Side-chain substitutions in a nanobody against a DUF1844 protein

The target is a DUF1844 domain-containing protein from a Marinimicrobia bacterium, possibly a single domain of it, with this sequence: MTLQSGLTEDQLFDQLISSIVHTAWLALGRMKHPHTGKVETNLKQAAITIDMLDMLYKRLDRSLKPEEDAYLSSLLGELKDTYEEEIRRQSSGNSSDAPEANA

The starting design is a 126-residue nanobody (VHH): EVQLVESGGGLVQPGGSLRLSCAASGRTSSLNIMAWFRQAPGQEREFVAGIELEFGITLYADSVRGRFTNSRDNSKNTLYLQMNSLRAEDTAVYYCAANVENSILKMPNREAYDYWGQGTLVTVSS

The two are predicted to dock like this:
Amino acid sequence: MTLQSGLTEDQLFDQLISSIVHTAWLALGRMKHPHTGKVETNLKQAAITIDMLDMLYKRLDRSLKPEEDAYLSSLLGELKDTYEEEIRRQSSGNSSDAPEANA
Amino acid sequence: EVQLVESGGGLVQPGGSLRLSCAASGRTSSLNIMAWFRQAPGQEREFVAGIELEFGITLYADSVRGRFTNSRDNSKNTLYLQMNSLRAEDTAVYYCAANVENSILKMPNREAYDYWGQGTLVTVSS
């Protein structure tokens, strides 16, 4: 069955990764939700989503183009660092606003 | 046609902060990616920070991660780069760039960008 997306495989891959990355940043409290306009943190969801990206990166290791590998490795490092930072913030009892990075 | 105009460059001491602005005008609805690059004398332009405009997905070069932050003013079509904890090696001309193709995987690739600003000089010196 032929689908009507009209997208190339590269474009489909980019959209898949973009969707997962968007979910990760939303869950880390670093982006506003598009429907509510609110920043909300969900660390269980963030951990799962980052683990999904990490799993995909590992499973696709030898299939990634060099630019895809560079992007994903750098992004995963940033996501994991941000997750640890948010864990520490919440463990200290700090209820302050997460800085609004335009993610 | 899109025009990008950077501003906010200047002289700052090490450890200081500076905020760059990139105002986009023209057919801005065609843009999907915006980014900051920088070029020190005798070096090639290097990626600093980027953002995908539909969802706000960002990426930072390792050398600036934790010190620089992108943000947007949605009402003004303006991208900001907040630069904190500046170092001498951050001295460069900073360029705003924009891309019609919506590909986050190409965000660090300077050859993927369709539009460039004129640049704004940032000097970090004591």

A structure prediction model supplies every structure and binding outcome here, and none has been measured in an assay. Residues are numbered sequentially along each chain, without an antibody numbering scheme.

The nanobody sits on a largely helical surface. In CDR3, Ile104 lies against the target's Ile17, Ser18 and Tyr71, and Leu105 against Phe13, Asp14, Glu68 and Tyr71. Their backbones, along with Ser103, hydrogen bond to target Asp14. In CDR2, Phe55 and Ile57 cover target His22, and Leu59 meets target Tyr71. From the framework, Asp62 hydrogen bonds to target Ser74 and Arg65 forms a salt bridge with target Asp81. Each step makes a substitution in the current lead, initially the starting design, and compares the two.

Step 1. The substitution p.Leu105Phe puts an aromatic ring in CDR3, where leucine contacts the target's Phe13, Asp14, Glu68 and Tyr71. Predicted binding is essentially unchanged, and the current lead stays. Phenylalanine keeps those neighbours and adds target Ile17, but the backbone hydrogen bond to Asp14 disappears. The gain and the loss may roughly cancel.

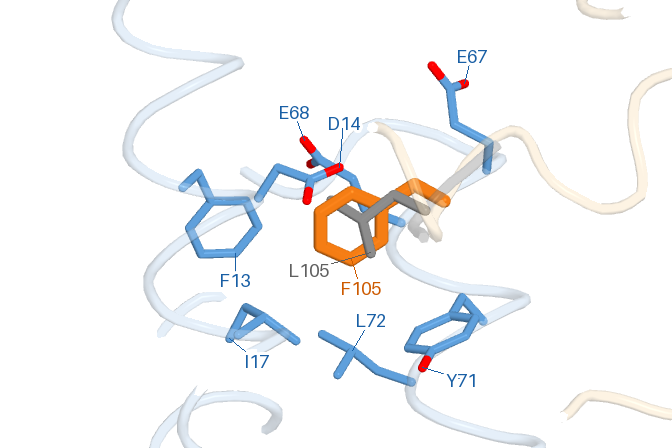
Close-up of p.Leu105Phe, with the old side chain in gray, the new one in orange and target residues, including Phe13, Asp14, Ile17 and Tyr71, in blue. Throughout, dashed lines are the polar contacts of just the one model drawn; a bond that most other predictions lack is treated as absent in the text.

Step 2. With p.Leu105Trp, a larger ring system replaces the same leucine between target Phe13 and Tyr71. This is predicted to weaken binding, so leucine remains. The model cannot place the variant reliably, which leaves its contacts unknown. The indole may be too bulky for this site.

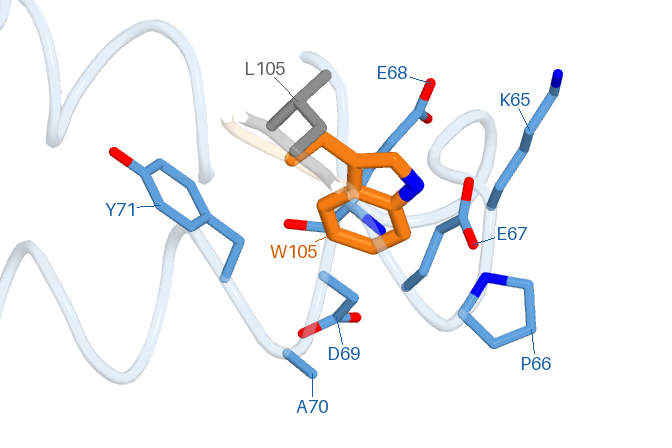
The p.Leu105Trp variant laid onto the earlier pose, near target Glu67, Glu68 and Tyr71.

Step 3. In CDR2, p.Gly56His adds a side chain to a residue that only grazes target Met31. Predicted binding is reduced, and the variant is dropped. No dependable pose emerges. Glycine permits backbone angles that other residues disfavor, and the loop may need them here.

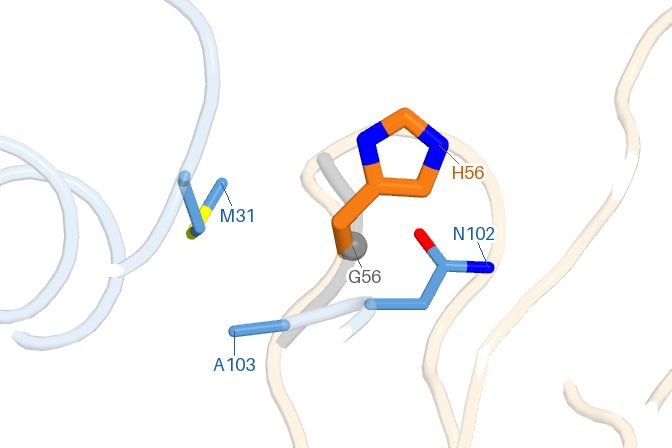
The p.Gly56His variant laid onto the earlier pose, beside target Met31, Asn102 and Ala103.

Step 4. The substitution p.Glu101Gln removes a negative charge from a CDR3 residue with no consistent target contact. It is expected to reduce affinity and is not kept. The placement of the nanobody becomes uncertain. Interface contacts do not explain this, although the glutamate could help hold the loop in shape.

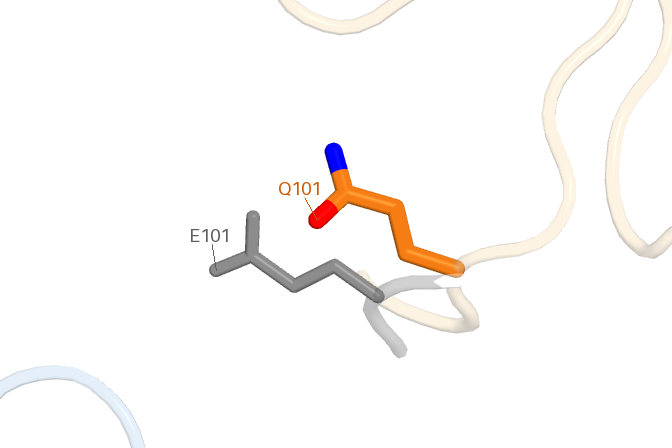
Close-up of p.Glu101Gln, with no target residue near enough to be drawn.

Step 5. At the glycine that brushes target Met31, p.Gly56Ser introduces a small polar side chain. The model predicts impaired binding, so glycine stays. The pose is unreliable, as it was with histidine. Since small and large replacements both fare poorly, backbone freedom or a very tight space probably matters here.

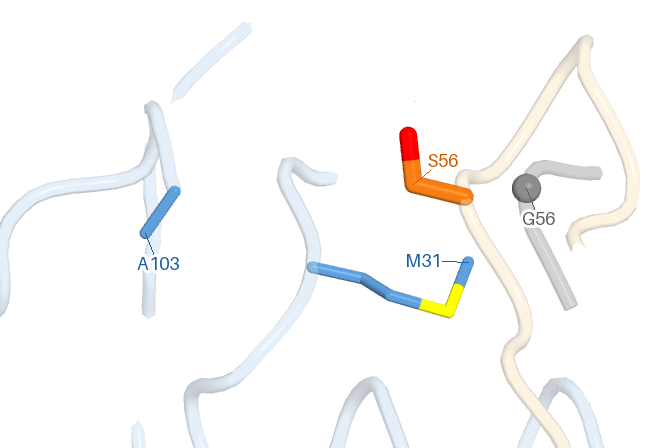
Close-up of p.Gly56Ser with target Met31 and Ala103.

Step 6. Thr58 in CDR2 makes only glancing contact with target Trp25, and p.Thr58Val exchanges its hydroxyl for a methyl group. Predicted binding is reduced, and the current lead is retained. The model settles on no clear arrangement. Valine may give up a useful polar group without offering any extra reach toward the target.

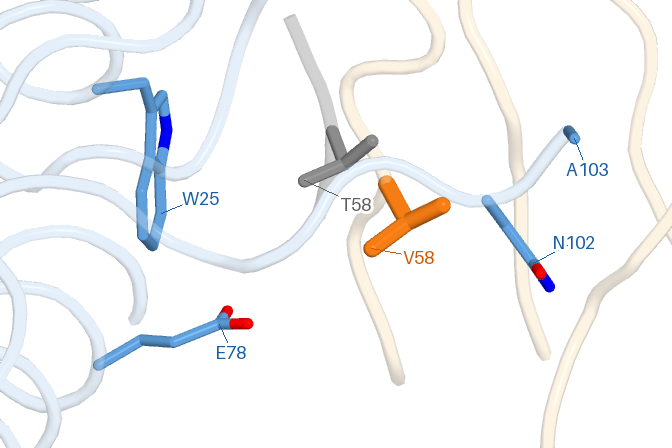
Close-up of p.Thr58Val with target Trp25 and Glu78.

Step 7. In CDR3, p.Lys106Asn shortens and neutralizes a residue that has no lasting contact with the target. The substitution is predicted to impair binding and is set aside. There is no trustworthy pose to inspect. Lysine might offer some longer-range attraction to this acidic surface, but direct contacts do not account for the result.

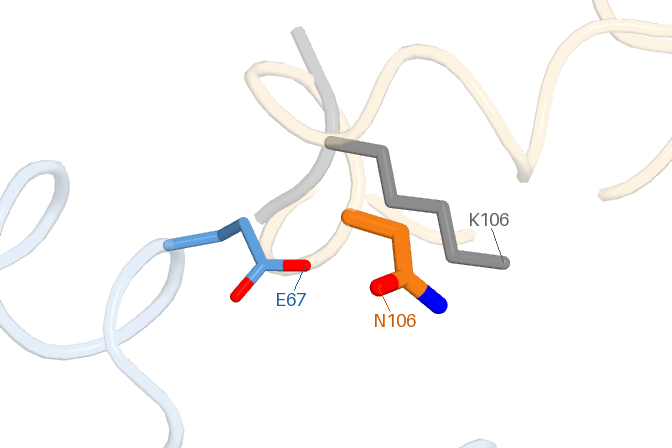
Close-up of p.Lys106Asn with target Glu67.

Step 8. The substitution p.Ile51Arg places a long, charged side chain at the start of CDR2, where isoleucine makes no regular target contact. Affinity is expected to fall, so isoleucine stays. The complex is not modelled with confidence. This position usually faces into the nanobody fold, where a charge could unsettle the loop's support.

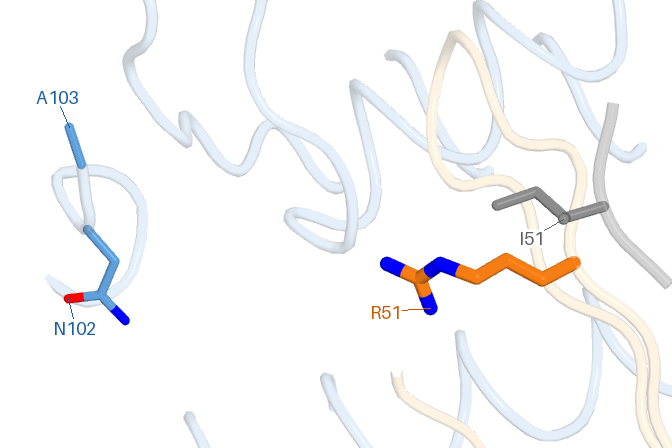
Close-up of p.Ile51Arg with target Asn102 and Ala103.

Step 9. With p.Thr58Trp, a large aromatic residue replaces the threonine at the edge of target Trp25. Predicted binding is improved, and this variant becomes the current lead. Trp58 rests against the target's Trp25, Arg30 and Met31 and hydrogen bonds to Glu78. The indole apparently spans a gap that threonine and valine are too short to fill, supplying both a broad nonpolar face and a hydrogen bond donor.

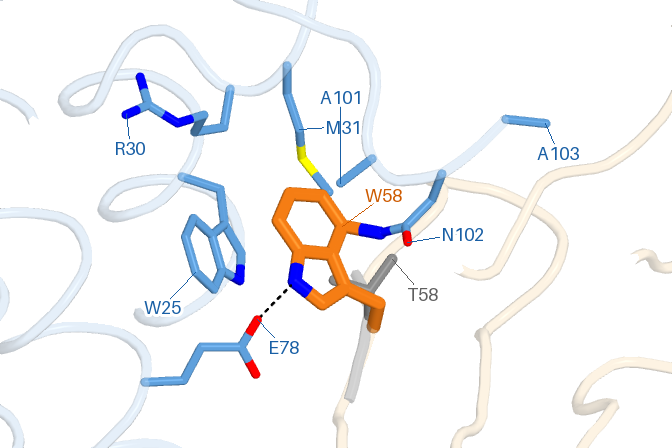
Close-up of p.Thr58Trp with target Trp25, Arg30, Met31 and Glu78.

Step 10. In CDR3, p.Met107Trp enlarges a residue that lightly touches target Tyr71. It is predicted to weaken binding greatly, and methionine is kept. The variant has no reliable placement. The loop, as it stands, may be unable to accommodate a rigid ring in place of a flexible chain.

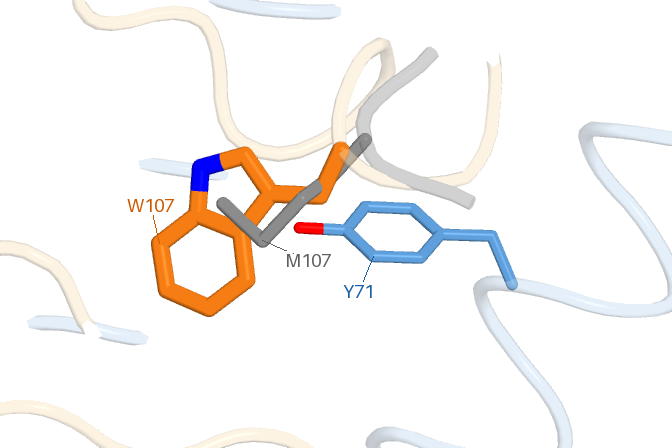
Close-up of p.Met107Trp with target Tyr71.

Step 11. The substitution p.Leu105Lys brings a positive charge to the leucine site, now bordered by the target's Phe13, Asp14, Ile17, Glu68 and Tyr71. Predicted binding is sharply reduced, leaving the current lead in place. No convincing pose is found. Despite the nearby acids, lysine is probably a poor match for the nonpolar part of this pocket.

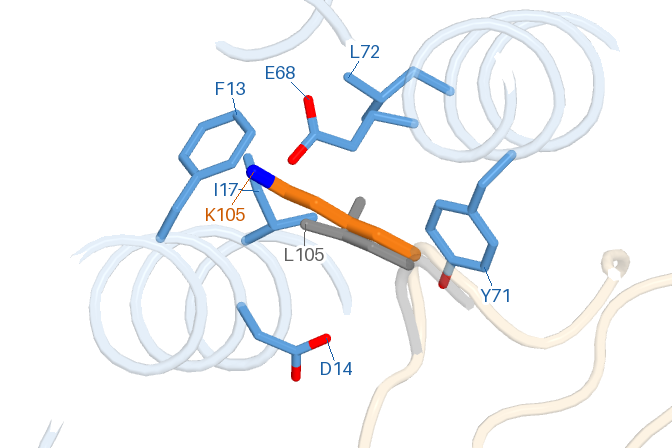
The p.Leu105Lys variant laid onto the earlier pose, among target Phe13, Asp14, Ile17, Glu68 and Tyr71.

Step 12. Asn109 in CDR3 hydrogen bonds to target Glu67, and p.Asn109Lys offers that acid an opposite charge. The change is expected to reduce affinity substantially and is discarded. The model cannot position the nanobody with any certainty. Asparagine's short amide may suit the local geometry in a way that complementary charge cannot replace.

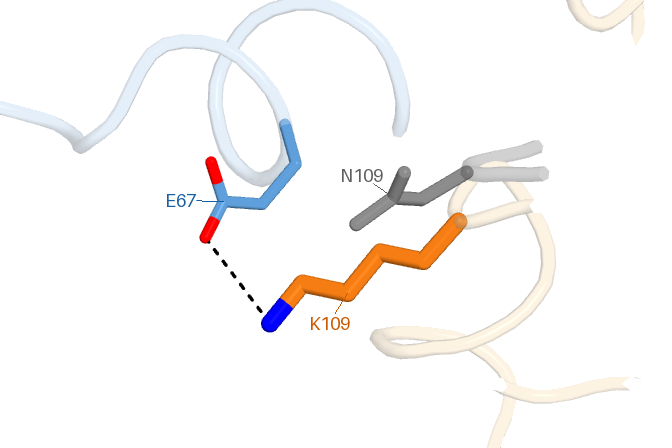
Close-up of p.Asn109Lys with target Glu67.

Step 13. The substitution p.Ile104Val trims one carbon from a CDR3 residue that contacts the target's Ile17, Ser18 and Tyr71 and bonds to Asp14 through its backbone. Predicted binding is much reduced, so isoleucine remains. The resulting pose is too uncertain to interpret. So large an effect from so small a change suggests that isoleucine fills this spot closely.

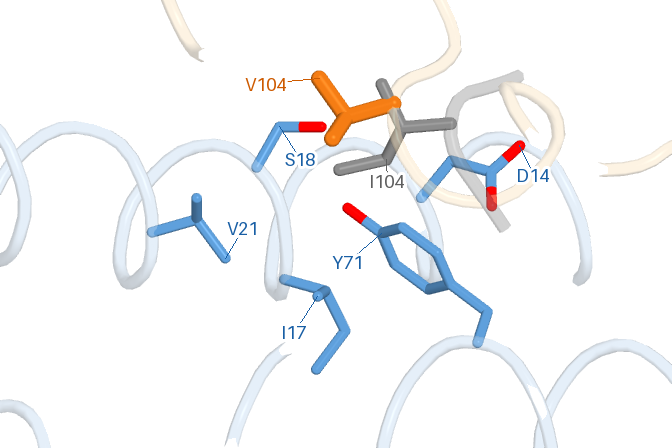
Close-up of p.Ile104Val with target Asp14, Ile17, Ser18, Val21 and Tyr71.

Step 14. Pro108 in CDR3 leans on target Tyr71, and p.Pro108Phe replaces its compact ring with an aromatic side chain. This is predicted to strengthen binding, and the current lead now carries Phe108 with Trp58. Phenylalanine covers the target's Ala70, Tyr71 and Ser74, and that wider footprint plausibly explains the gain. CDR2 also adjusts. Phe55 gains contact with target Val21 and a backbone hydrogen bond to Trp25, Ile57 trades target Ser18 for Trp25, and Trp58 loses touch with target Trp25 and Arg30.

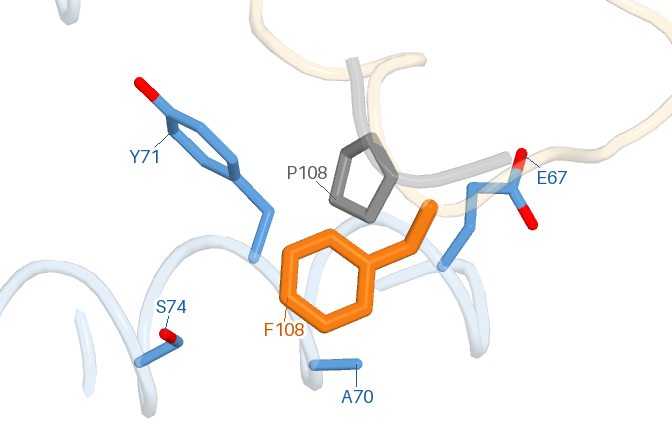
Close-up of p.Pro108Phe with target Glu67, Ala70, Tyr71 and Ser74.

Step 15. In the current lead, Ser103 of CDR3 only skims target Asp14, and p.Ser103Tyr moves its hydroxyl out onto a ring. Predicted binding improves, and the substitution is carried forward. Tyr103 lies against target Gln11 and Asp14 and hydrogen bonds to Gln11, so its length probably lets it use polar surface beyond serine's reach. Elsewhere, binder Glu52 gains a hydrogen bond to target His22, while Phe55 gives up its Val21 contact and its bond to Trp25.

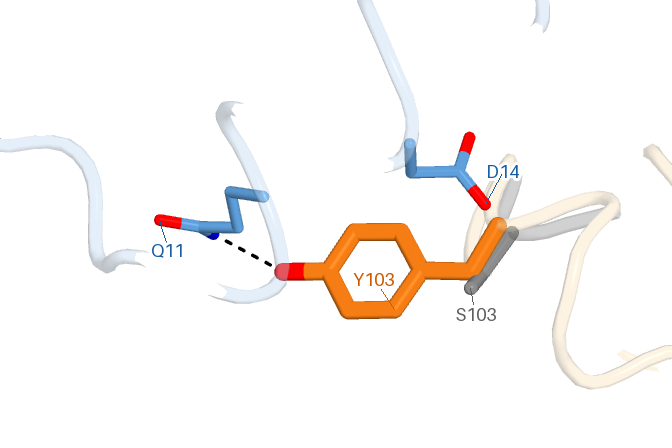
Close-up of p.Ser103Tyr with target Gln11 and Asp14.

Step 16. The substitution p.Leu105Phe is now made alongside Trp58, Tyr103 and Phe108. Here leucine contacts the target's Phe13, Asp14, Ile17, Glu68, Tyr71 and Leu72, with its backbone bonded to Asp14. The change is predicted to impair binding severely and is not adopted. Phenylalanine keeps all these interactions, while binder Arg65 gains contact with target Gly77 and binder Asn109 a hydrogen bond to target Glu67. The contacts therefore do not explain the loss. The pocket may have less room for a ring than it did in step 1.

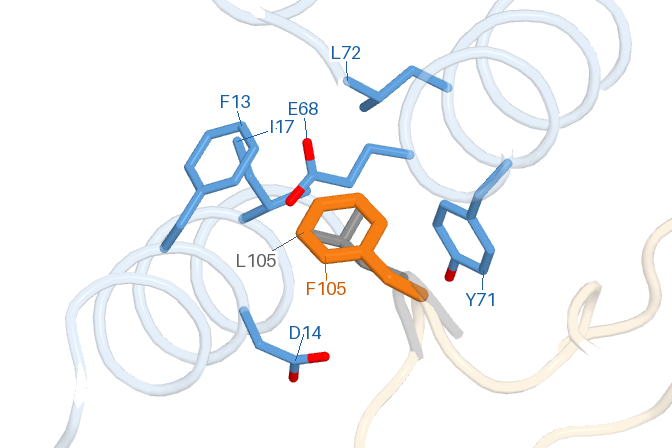
Close-up of p.Leu105Phe with target Phe13, Asp14, Ile17, Glu68, Tyr71 and Leu72.

Step 17. With p.Leu105Arg, a guanidinium group replaces the leucine nestled among target Phe13, Ile17, Tyr71 and Leu72. Expected affinity drops steeply, and leucine stays. Arginine forms salt bridges with the target's Asp10, Asp14, Glu67 and Glu68, but loses Phe13, Ile17, Leu72 and the backbone bond to Asp14, and comes close to the like charge of target Lys65. The pose shifts, rearranging CDR2 and breaking the bond from binder Glu52 to target His22. Exposed salt bridges apparently cannot repay the loss of nonpolar packing.

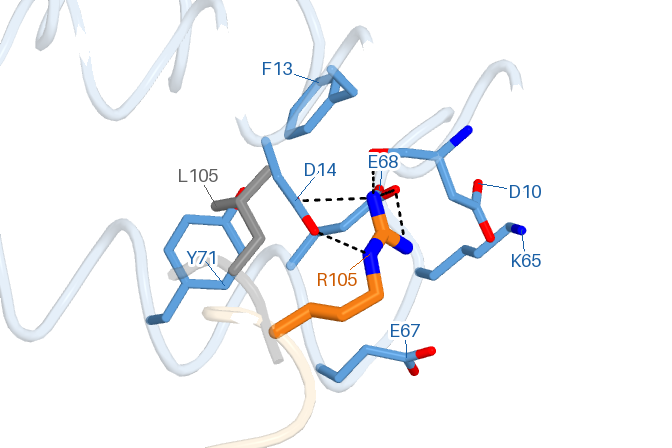
Close-up of p.Leu105Arg with target Asp10, Asp14, Lys65, Glu67 and Glu68.

Step 18. The substitution p.Phe108Ser removes the ring that now rests on target Ala70 and Tyr71. Predicted binding is greatly reduced, so Phe108 is retained. The model finds no secure placement. Together with the earlier comparison against proline, this suggests that the position benefits from a sizeable nonpolar surface.

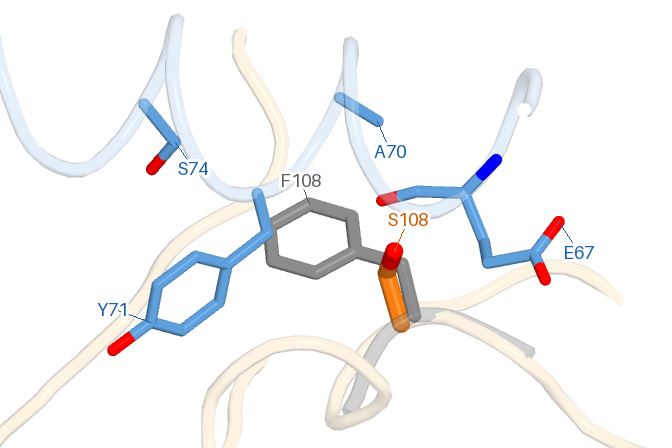
The p.Phe108Ser variant laid onto the earlier pose, near target Glu67, Ala70, Tyr71 and Ser74.

Step 19. Met107 now sits against target Tyr71, and p.Met107Trp is made in a loop containing Tyr103 and Phe108. It is expected to enhance affinity, and the variant becomes the current lead. Trp107 keeps the Tyr71 contact. In CDR2, Phe55 gains target Pro34, Ile57 gains His22 and Trp58 regains Trp25, although binder Tyr60 loses a backbone hydrogen bond to target Ser74. The contrast with step 10 suggests that Tyr103, Phe108 or both reshape the loop so that tryptophan fits.

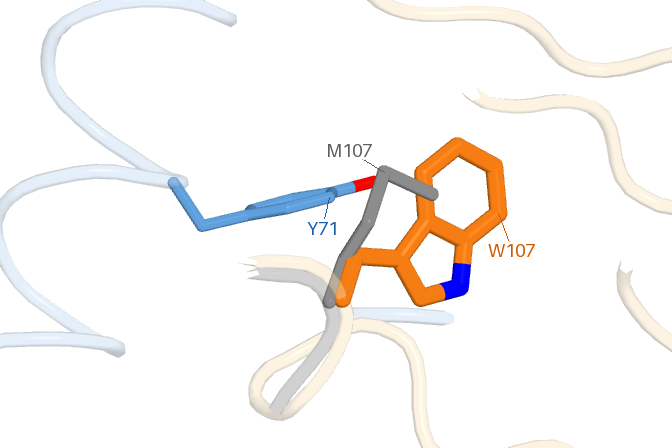
Close-up of p.Met107Trp with target Tyr71.

The best design overall combines p.Thr58Trp, p.Ser103Tyr, p.Met107Trp and p.Pro108Phe. Its interface is modelled with confidence, and its predicted binding is much improved over the start. Its sequence is: EVQLVESGGGLVQPGGSLRLSCAASGRTSSLNIMAWFRQAPGQEREFVAGIELEFGIWLYADSVRGRFTNSRDNSKNTLYLQMNSLRAEDTAVYYCAANVENYILKWFNREAYDYWGQGTLVTVSS

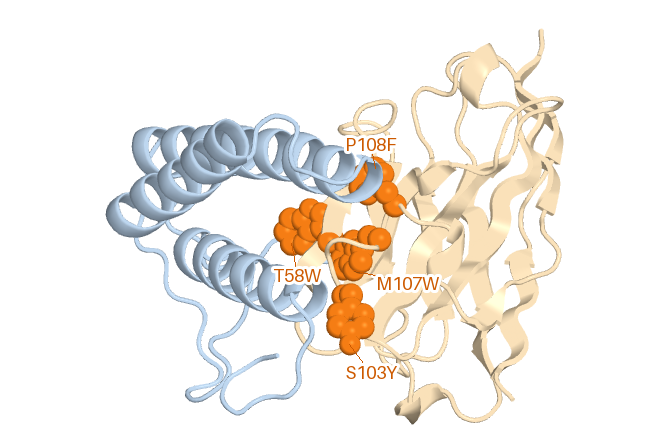
The whole final complex, with the target in pale blue, the binder in pale orange and the side chains that differ from the start as orange spheres.

For this target, the predictions favor a closely fitted aliphatic core. Binder Ile104 and Leu105 fill the surface formed by the target's Phe13, Ile17, Val21, Tyr71 and Leu72, and their backbones bond to Asp14. Around that core, they favor aromatic side chains: Tyr103 toward target Gln11, Trp58 toward target Trp25, Arg30 and Glu78, and Phe108 against target Ala70 and Tyr71. Trp107 also meets Tyr71, but is favored only with Tyr103 and Phe108 already present.

The modelled interface also rests on positions that were never varied. Binder Glu52, Phe55 and Ile57 surround target His22, Leu59 meets target Tyr71 and Leu75, Asp62 bonds to target Ser74, and Arg65 pairs with target Glu78 and Asp81.

The predictions argue against shrinking binder positions 104 or 108, placing rings at 105, or adding positive charge at 105 or 109 simply because acids lie nearby. They also favor keeping the binder's Ile51, Gly56, Glu101 and Lys106, which make little or no direct contact yet tolerate none of the replacements tried.